Client: The target is a DUF1569 domain-containing protein from a Flavobacteriales bacterium, and the binder is an 82-residue minibinder.

Target sequence: MYLDSNNIEKYLKRLDENSFPKWGTLNPSQMLFHCNTFIEVSLGRKKMSFITRIFSRLFFRYLFLKYLNYIDFNINKFKRNSATLPIFKIFPKAIDLDNEKKRLIKIYKKVEEINTDNVIHQMYGQISSLELKKLVRFHTSYHFNQFGLFS

Starting binder sequence: DEEIMNELVEKALRILRRFSELAKENPELASQENLFKAFAALVFSMLFDEEELEEIEKIMKENGFKLDFKKVLKAYGLEYSF

Computed backbone of the complex, before any changes:
Amino acid sequence: MYLDSNNIEKYLKRLDENSFPKWGTLNPSQMLFHCNTFIEVSLGRKKMSFITRIFSRLFFRYLFLKYLNYIDFNINKFKRNSATLPIFKIFPKAIDLDNEKKRLIKIYKKVEEINTDNVIHQMYGQISSLELKKLVRFHTSYHFNQFGLFS
Amino acid sequence: DEEIMNELVEKALRILRRFSELAKENPELASQENLFKAFAALVFSMLFDEEELEEIEKIMKENGFKLDFKKVLKAYGLEYSF
């Protein structure tokens, strides 16, 4: 499935407060908040510390990105029930599901609209805008699949 | 499959060696060794299954790097939940 700004709202309509993940411990609001946080970090709207950026770029740029290219960003080839960086595990006490849906629709479209040749990613360093879009699509699609939104 | 795994392990060893070299001349960087190991453990746990991780731990130890993936992940609260 190819998740884009034209179909993301259709898939989000399938998600409600009673939706269950296929794996892991996220609830629906936490999952969307997590997706939004990843994109905010990707766009530089939420800052990672200097040392965290350095260590992240060493491992995510040179190991994880290479692996993602090897599996052609195919979420079905990536292992389930993954760990994540602490910045992506911090949740507000209360999360408004509908608000997070609206945020994701807007910010996902902004990623698709990026026209520059290269960007600086806090986790991956200098990458092409195409690679940025692939990373965001991979991450968002992984979690949509986690909640059965594509089926 | 095995070729990509070997390639990733070789790259990881180069990253670990480079950190060791830089840490020798930079005490502030040396003080971050445990955080550095946490990032290594995190990314390897995303790439490899348990059997593969056990083999990688042996390879790392043979190359002078003691890295217990499960212990490091637990110590930093990076347990699987996503």

Everything said here about structures, contacts and outcomes is a plausible but untested prediction from a structural model. The first step makes three mutations in the binder: L8->D in helix 1, and L42->Y and L47->H in helix 2. What happens?

Consultant: In the starting design, L8 lies against the target's L63, K66 and Y67, L42 against F60, A83, T84 and L85, and L47 against F64 and Y67. With all three changed, the modelled interface deteriorates badly, and the model finds no reliable placement for the binder. A likely reason is that three oily side chains give way to more polar ones on a largely oily surface. The starting design remains the current lead.

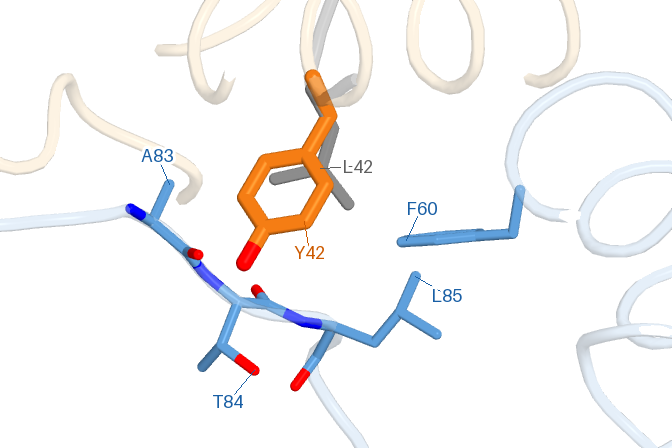
Binder mutation L42->Y, laid onto the earlier design's pose, with the old side chain gray, the new one orange, and target residues F60, A83, T84 and L85 blue. The close-ups each come from a single predicted structure, whose polar contacts are dashed; the text follows the consensus of the predictions, so the two can differ.

Client: The next step takes I4->T in helix 1, M46->L in helix 2 and F48->P in the loop just after it.

Consultant: I4 rests on the target's K66 and Y70. M46 reaches F60, F64 and F78, while F48 uses its backbone to hydrogen-bond the target's K79. The triple mutant scores far below the current lead, which stays in place. Its docked position is again unreliable, so no new contacts can be read. Proline's stiff backbone may disturb the chain at 48, but the three mutations aren't separated.

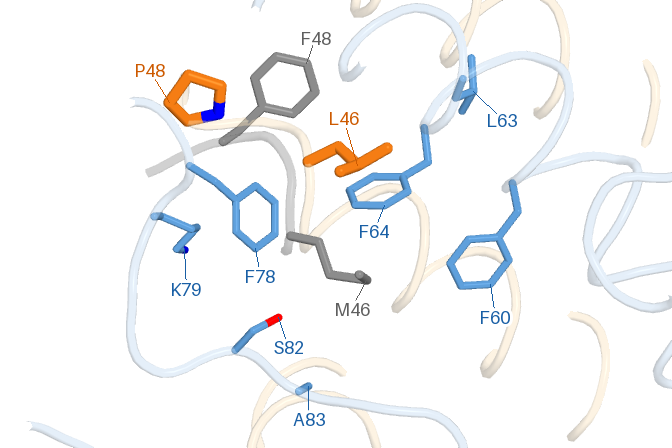
Binder mutations M46->L and F48->P, laid onto the earlier design's pose, near target residues F60, L63, F64, F78, K79, S82 and A83.

Client: Now three mutations in helix 2: F39->T, F44->A and M46->E.

Consultant: F39 fills a pocket formed by the target's T52, F55, S56, F59 and L85. F44 touches L63, and M46 sits among F60, F64 and F78. This version is expected to be a much weaker binder than the current lead, with no dependable pose, and is dropped. Glutamate's charge is probably unwelcome among the aromatic rings facing 46, though the smaller residues at 39 and 44 could also contribute.

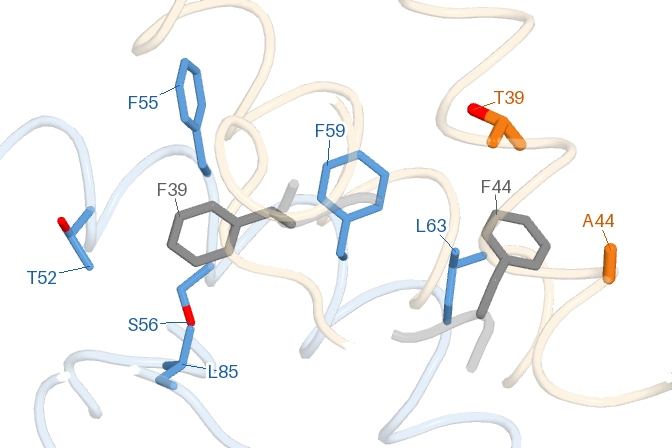
Binder mutations F39->T and F44->A, laid onto the earlier design's pose, near target residues T52, F55, S56, F59, L63 and L85.

Client: The following step combines D1->S at the start of the chain, M46->Q in helix 2 and F82->Y at the very end.

Consultant: D1 hydrogen-bonds the target's Y70, and M46 still covers F60, F64 and F78. F82 lies against L26, H34, T84, K89, F91 and H143, with backbone hydrogen bonds to the target's N81, S82 and Y142. The combination comes out far behind in the prediction, so the current lead stands. The model can't place this variant with any confidence, and nothing shows which mutation is responsible.

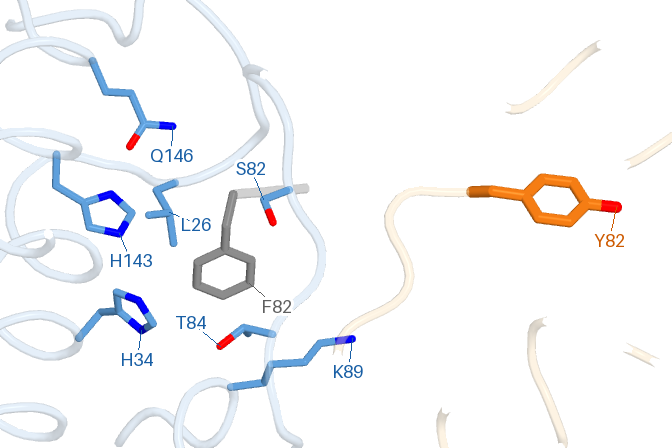
Binder mutation F82->Y, laid onto the earlier design's pose, near target residues L26, H34, S82, T84, K89, H143 and Q146.

Client: What about F39->Q and L47->I in helix 2, with F82->W at the chain end?

Consultant: F39 has the pocket described above, L47 touches the target's F64 and Y67, and F82 has its broad aromatic and backbone contacts. Here the modelled interface improves, and this version becomes the current lead. Q39 keeps only F55 and F59, I47 keeps both its partners, and W82 loses H143 but holds the rest. Nearby, M46 gains a backbone hydrogen bond to the target's S82. Those mixed changes don't clearly explain the gain.

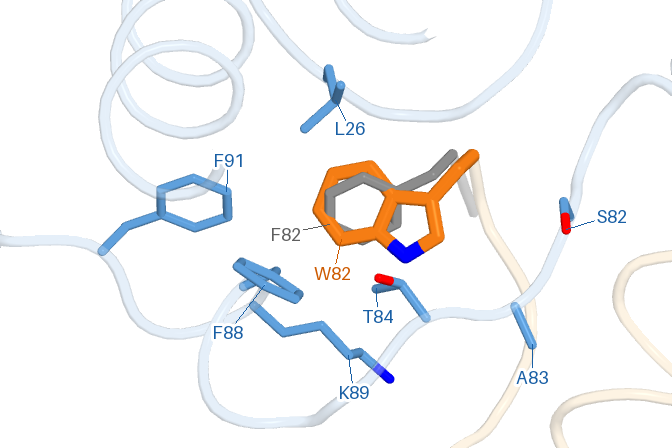
Binder mutation F82->W near target residues L26, S82, A83, T84, F88, K89 and F91.

Client: From that lead, the next step makes Q32->N and I47->L in helix 2, plus W82->Y.

Consultant: Q32 touches the target's F55, I47 covers F64 and Y67, and W82 has the contacts just described. The trio is predicted to destabilize the complex relative to the current lead, which is kept. N32 adds I51, L47 holds the same partners, and Y82 regains H143 but loses its backbone bond to the target's N81. M46 also loses its bond to the target's S82. With gains beside losses, the contacts leave the drop unexplained.

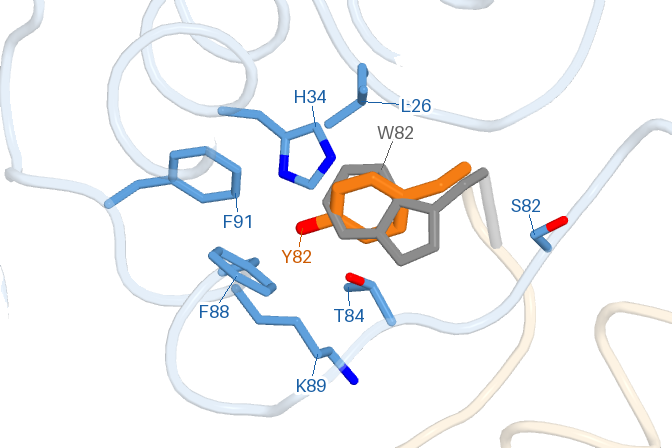
Binder mutation W82->Y near target residues L26, H34, S82, T84, F88, K89 and F91.

Client: Next come Q39->F and M46->E in helix 2, with W82->Y again.

Consultant: Q39 touches the target's F55 and F59. M46 packs against F60, F64 and A83 and bonds through its backbone to the target's S82, while W82 spans its usual patch. Together, the mutations score far below the current lead, which survives, and no trustworthy pose emerges. A charged glutamate among oily neighbors at 46 is a plausible cause, though it isn't tested alone.

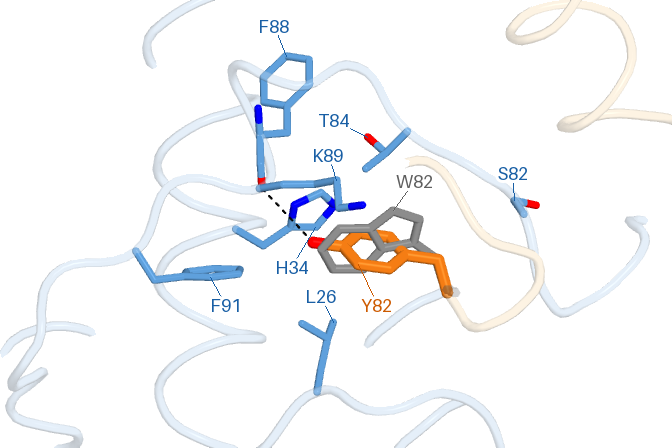
Binder mutation W82->Y near target residues L26, H34, S82, T84, F88, K89 and F91.

Client: The next step has S45->L and I47->A in helix 2, and S81->N in the closing loop.

Consultant: S45 hydrogen-bonds the target's K79 through its backbone, I47 covers F64 and Y67, and S81 pairs backbone to backbone with the target's S82. This variant is expected to be a far weaker binder, so the current lead is unchanged. Its position against the target is left unresolved. Alanine is probably too small to cover F64 and Y67 well, but its share of the loss is unknown.

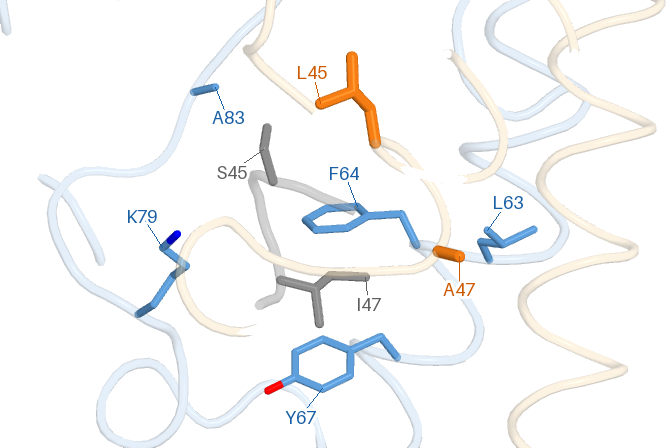
Binder mutations S45->L and I47->A, laid onto the earlier design's pose, near target residues L63, F64, Y67, K79 and A83.

Client: Then M46->Q in helix 2 joins Y80->P and W82->Y in the closing loop.

Consultant: M46 covers the target's F60, F64 and A83, Y80 only grazes S82 and A83, and W82 holds the surface around L26 and F91. The prediction is essentially level, and the current lead is retained. Q46 keeps F64 and hydrogen-bonds the backbone of A83 through its side chain. P80 settles against the target's S82 and A83, and Y82 adds backbone bonds to W23 and Q146. F48 loses its bond to K79, so gains and losses may roughly cancel.

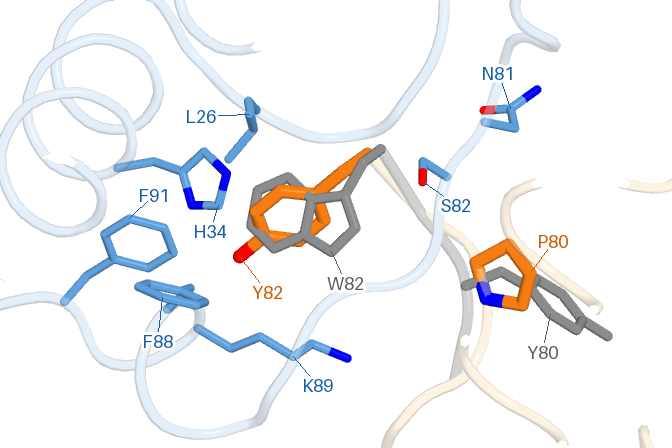
Binder mutations Y80->P and W82->Y near target residues L26, H34, N81, S82, F88, K89 and F91.

Client: How do I4->A in helix 1, F48->M after helix 2 and E79->D in the closing loop fare?

Consultant: I4 lies on the target's Y70, F48 bonds K79 through its backbone, and E79 has only a fleeting contact with K89. The modelled interface deteriorates sharply, so the current lead holds. Yet A4 still meets Y70, M48 keeps the K79 bond, and D79 remains marginal. L8 loses K66 and Y67, and M46 loses its backbone bond to the target's S82. Alanine offers less oily surface than isoleucine, but that hardly accounts for so large a fall.

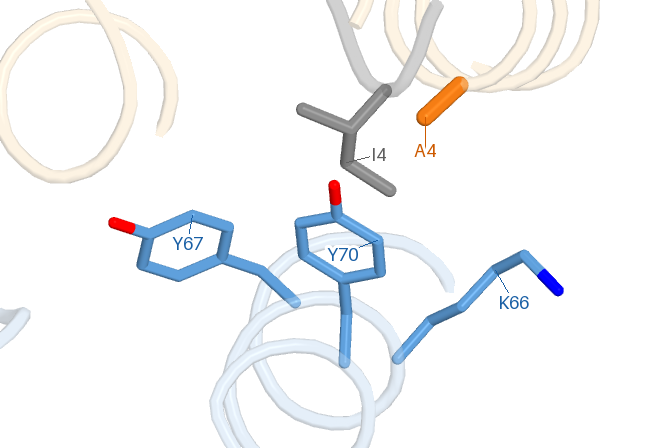
Binder mutation I4->A near target residues K66, Y67 and Y70.

Client: Three mutations now fall in helix 1: E7->K, I15->M and F19->H.

Consultant: E7 forms a salt bridge with the target's K66, I15 packs against L58 and F59, and F19 meets F55. This step comes out far behind in the prediction, and the current lead carries on. M15 keeps its partners and adds Y62, but K7 and H19 have no lasting contact with the target. Replacing E7 with lysine puts two positive charges near each other, a likely part of the penalty alongside the lost F55 contact.

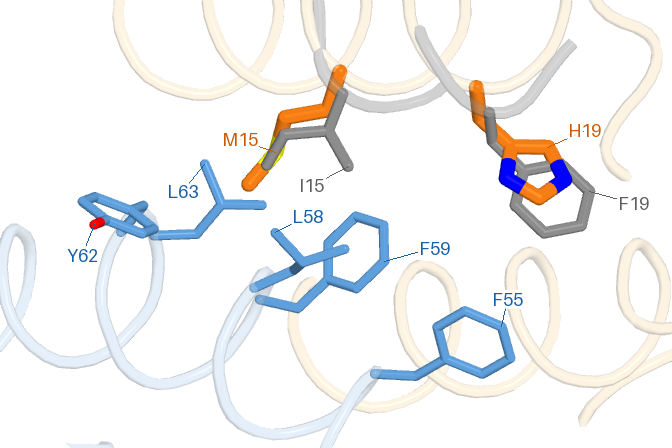
Binder mutations I15->M and F19->H near target residues F55, L58, F59, Y62 and L63.

Client: The next step puts I15->R in helix 1 together with Q39->F in helix 2 and W82->Y at the end.

Consultant: I15 touches the target's L58 and F59, Q39 touches F55 and F59, and W82 covers the chain-end patch. This combination is predicted to stabilize the complex, and it replaces the current lead. R15 hydrogen-bonds the backbone of L58 with its side chain and packs on F59, Y62 and L63. F39 refills the pocket of T52, F55, S56, F59 and L85, while Y82 reaches H143 and bonds W23 through its backbone. Arginine's long, partly oily side chain may suit 15, but the credit is shared.

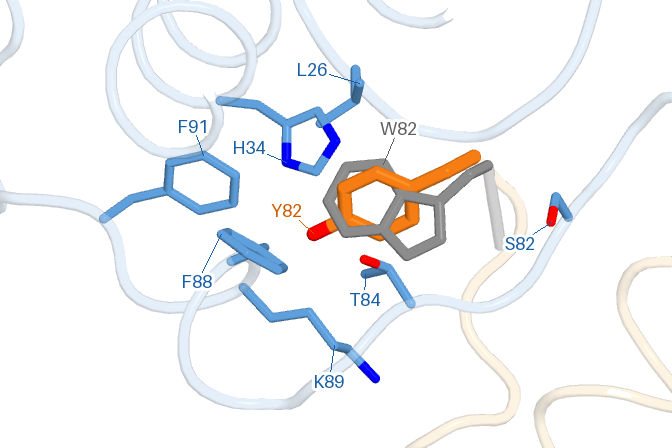
Binder mutation W82->Y near target residues L26, H34, S82, T84, F88, K89 and F91.

Client: On the new lead, try I4->L and A12->G in helix 1, and F36->Y in helix 2.

Consultant: I4 rests on the target's Y70, A12 barely meets F59 and L63, and F36 packs against F55, L58 and F59. The score is about the same, so the current lead isn't replaced. L4 adds Y67, G12 remains peripheral, and Y36 keeps all three partners. Tyrosine retains an aromatic ring, which probably helps it stand in for phenylalanine here.

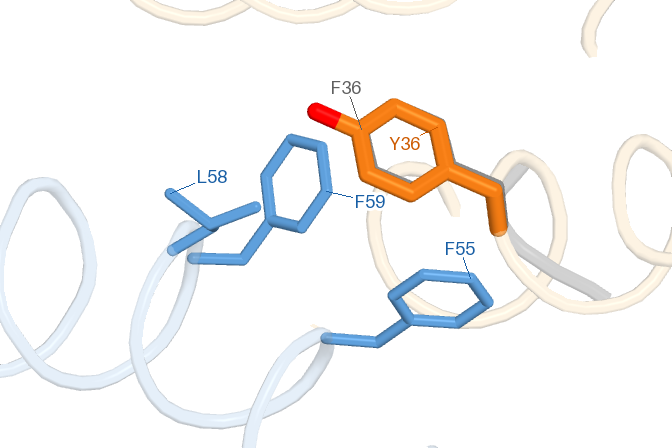
Binder mutation F36->Y near target residues F55, L58 and F59.

Client: Next are I4->V and R15->E in helix 1, with F39->L in helix 2.

Consultant: I4 meets the target's Y70, R15 bonds the backbone of L58 and covers F59, Y62 and L63, and F39 fills its five-residue pocket. The result is expected to be a much weaker binder, leaving the current lead in place. V4 keeps Y70, but E15 merely brushes L58 and F59, and L39 retains only F55 and F59. Glutamate's shorter, oppositely charged side chain is a poor substitute for arginine's reach, though L39 may share the blame.

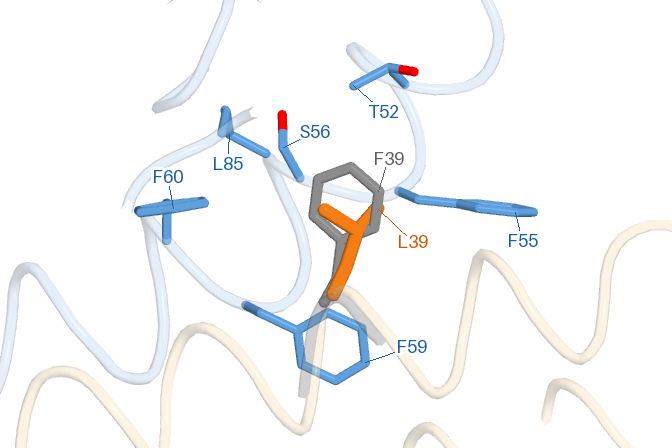
Binder mutation F39->L near target residues T52, F55, S56, F59, F60 and L85.

Client: What follows from D1->S, I47->L in helix 2 and L78->F in the closing loop?

Consultant: D1 hydrogen-bonds and packs against the target's Y70, I47 covers F64 and Y67, and L78 lies on L85 and P86. The prediction barely moves, and the current lead stays. S1 keeps the bond to Y70, L47 adds the target's F78, and the binder's new F78 keeps L85 and P86 while pairing with T84 through its backbone. Leucine and isoleucine are similarly sized and oily, which fits the small effect at 47.

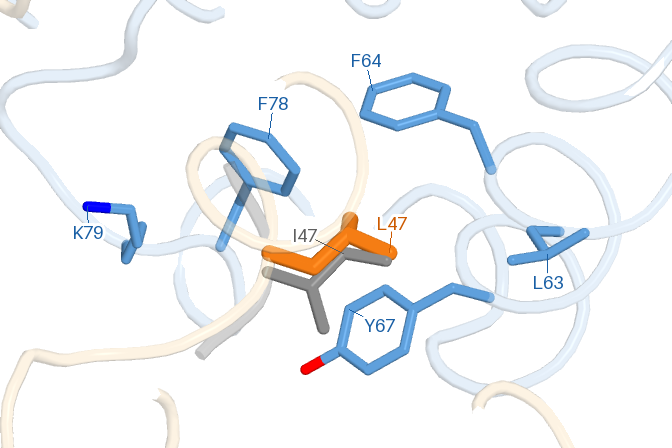
Binder mutation I47->L near target residues L63, F64, Y67, F78 and K79.

Client: The next trio is F19->L in helix 1, F39->K in helix 2 and L78->M in the closing loop.

Consultant: F19 touches the target's F55, F39 occupies the pocket around F55 and F59, and L78 packs on L85 and P86. The modelled interface deteriorates severely, and no convincing docked arrangement remains. The current lead is kept. Lysine's positive charge is probably costly among those aromatic rings, although the step doesn't isolate it.

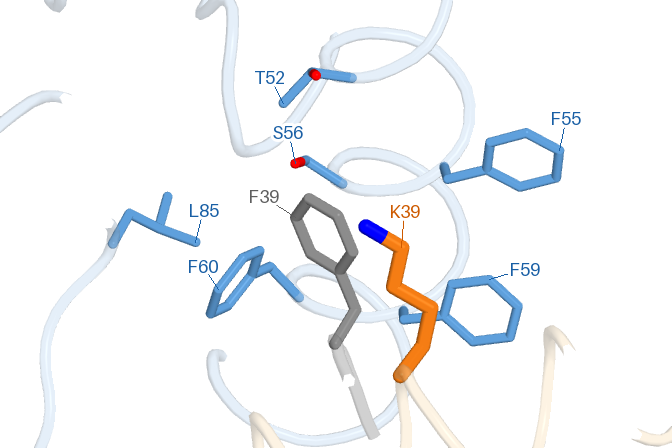
Binder mutation F39->K near target residues T52, F55, S56, F59, F60 and L85.

Client: Consider larger side chains at two sites, I4->F in helix 1 and I47->Y in helix 2, with D49->E in the loop beyond.

Consultant: I4 meets the target's Y70, I47 covers F64 and Y67, and D49 scarcely reaches K79. This variant scores far below the current lead, which is unaffected. The model offers no firm pose, so the new contacts are unknown. Added bulk at 4 or 47 may be hard to fit, but neither site is tested separately.

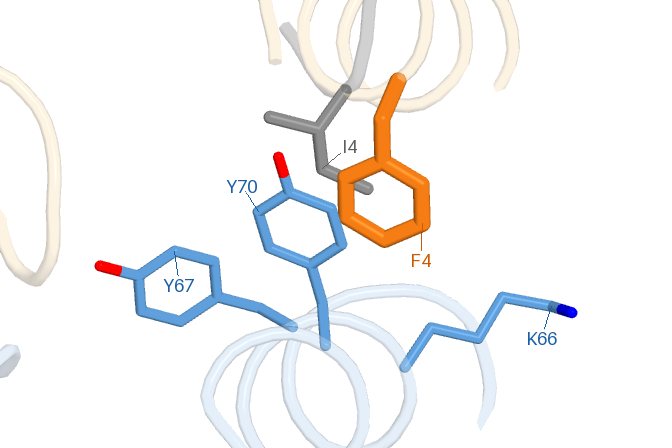
Binder mutation I4->F near target residues K66, Y67 and Y70.

Client: Now V43->S and M46->V in helix 2, plus Y82->Q at the end.

Consultant: V43 lies on the target's F59, F60 and F64, M46 on F60 and F64, and Y82 holds its wide patch. The combination is predicted to destabilize the complex strongly, so the current lead remains. S43 touches only L63, while V46 meets F64 and F78. Q82 keeps L26 and T84 but loses H34, K89, F91 and H143. Without an aromatic ring, glutamine probably covers this patch poorly, and serine's polarity may add to the loss.

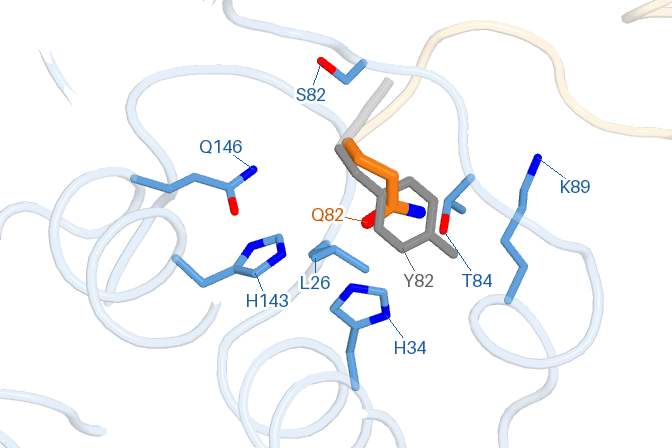
Binder mutation Y82->Q near target residues L26, H34, S82, T84, K89, H143 and Q146.

Client: The next step stays in the closing loop: L78->M, Y80->P and S81->G.

Consultant: L78 packs on the target's L85 and P86, Y80 on K89, and S81 on N81. The triple mutant comes out ahead in the prediction and becomes the current lead. M78 keeps P86, and P80 shifts to the target's N81. G81 forms backbone hydrogen bonds with T25 and the target's N81 and S82, and E79 gains one to K89. Glycine's lack of a side chain may let the loop sit closer, though the three mutations share the gain.

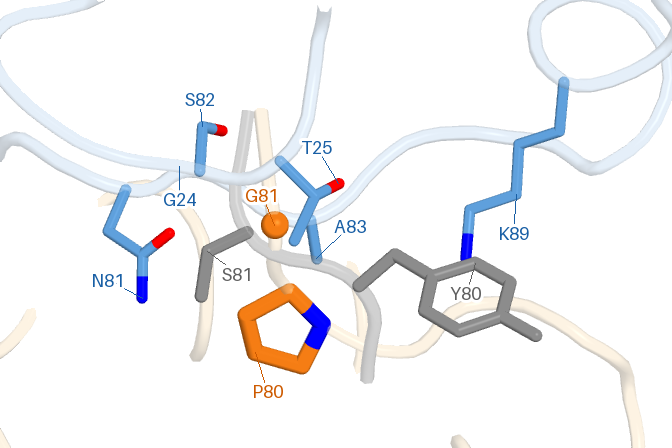
Binder mutations Y80->P and S81->G near target residues G24, T25, N81, S82, A83 and K89.

Client: Which design is best overall, and what does this target want from a binder?

Consultant: The last lead is the best, and it is predicted to be far better than the start. It differs by I15->R, L47->I, L78->M, Y80->P, S81->G and F82->Y.

Final binder sequence: DEEIMNELVEKALRRLRRFSELAKENPELASQENLFKAFAALVFSMIFDEEELEEIEKIMKENGFKLDFKKVLKAYGMEPGY

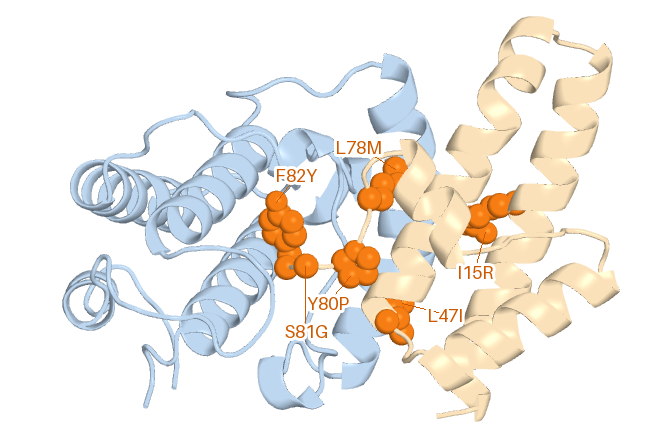
The whole final complex, with the target pale blue, the binder pale orange, and the side chains that differ from the start shown as orange spheres.

Consultant: The predictions favor an oily center on helix 2. Keep phenylalanine at 39 to fill the pocket around F55 and F59. Glutamine also appears in an improved design, while threonine, leucine and lysine occur only in losing combinations. At 47, isoleucine or leucine suits F64 and Y67; histidine, alanine and tyrosine all come with large losses. L42 and V43 supply more oily contact, and F36 can apparently become tyrosine at little cost.

At 46, methionine is the safest choice. Glutamate accompanies two severe losses, while glutamine appears in one severe loss and one near tie.

Along helix 1, the predictions favor E7 opposite K66, an oily residue at 4, phenylalanine at 19 and arginine at 15. Avoid reversing the charge at 7 or 15, bearing in mind that both reversals are tested alongside other mutations.

In the closing loop, an aromatic residue at 82 covers the patch from L26 to F91. Phenylalanine, tyrosine and tryptophan all appear in leads, whereas glutamine comes with a large loss. Proline at 80 and glycine at 81 look favorable together with methionine at 78, but their separate contributions remain unknown.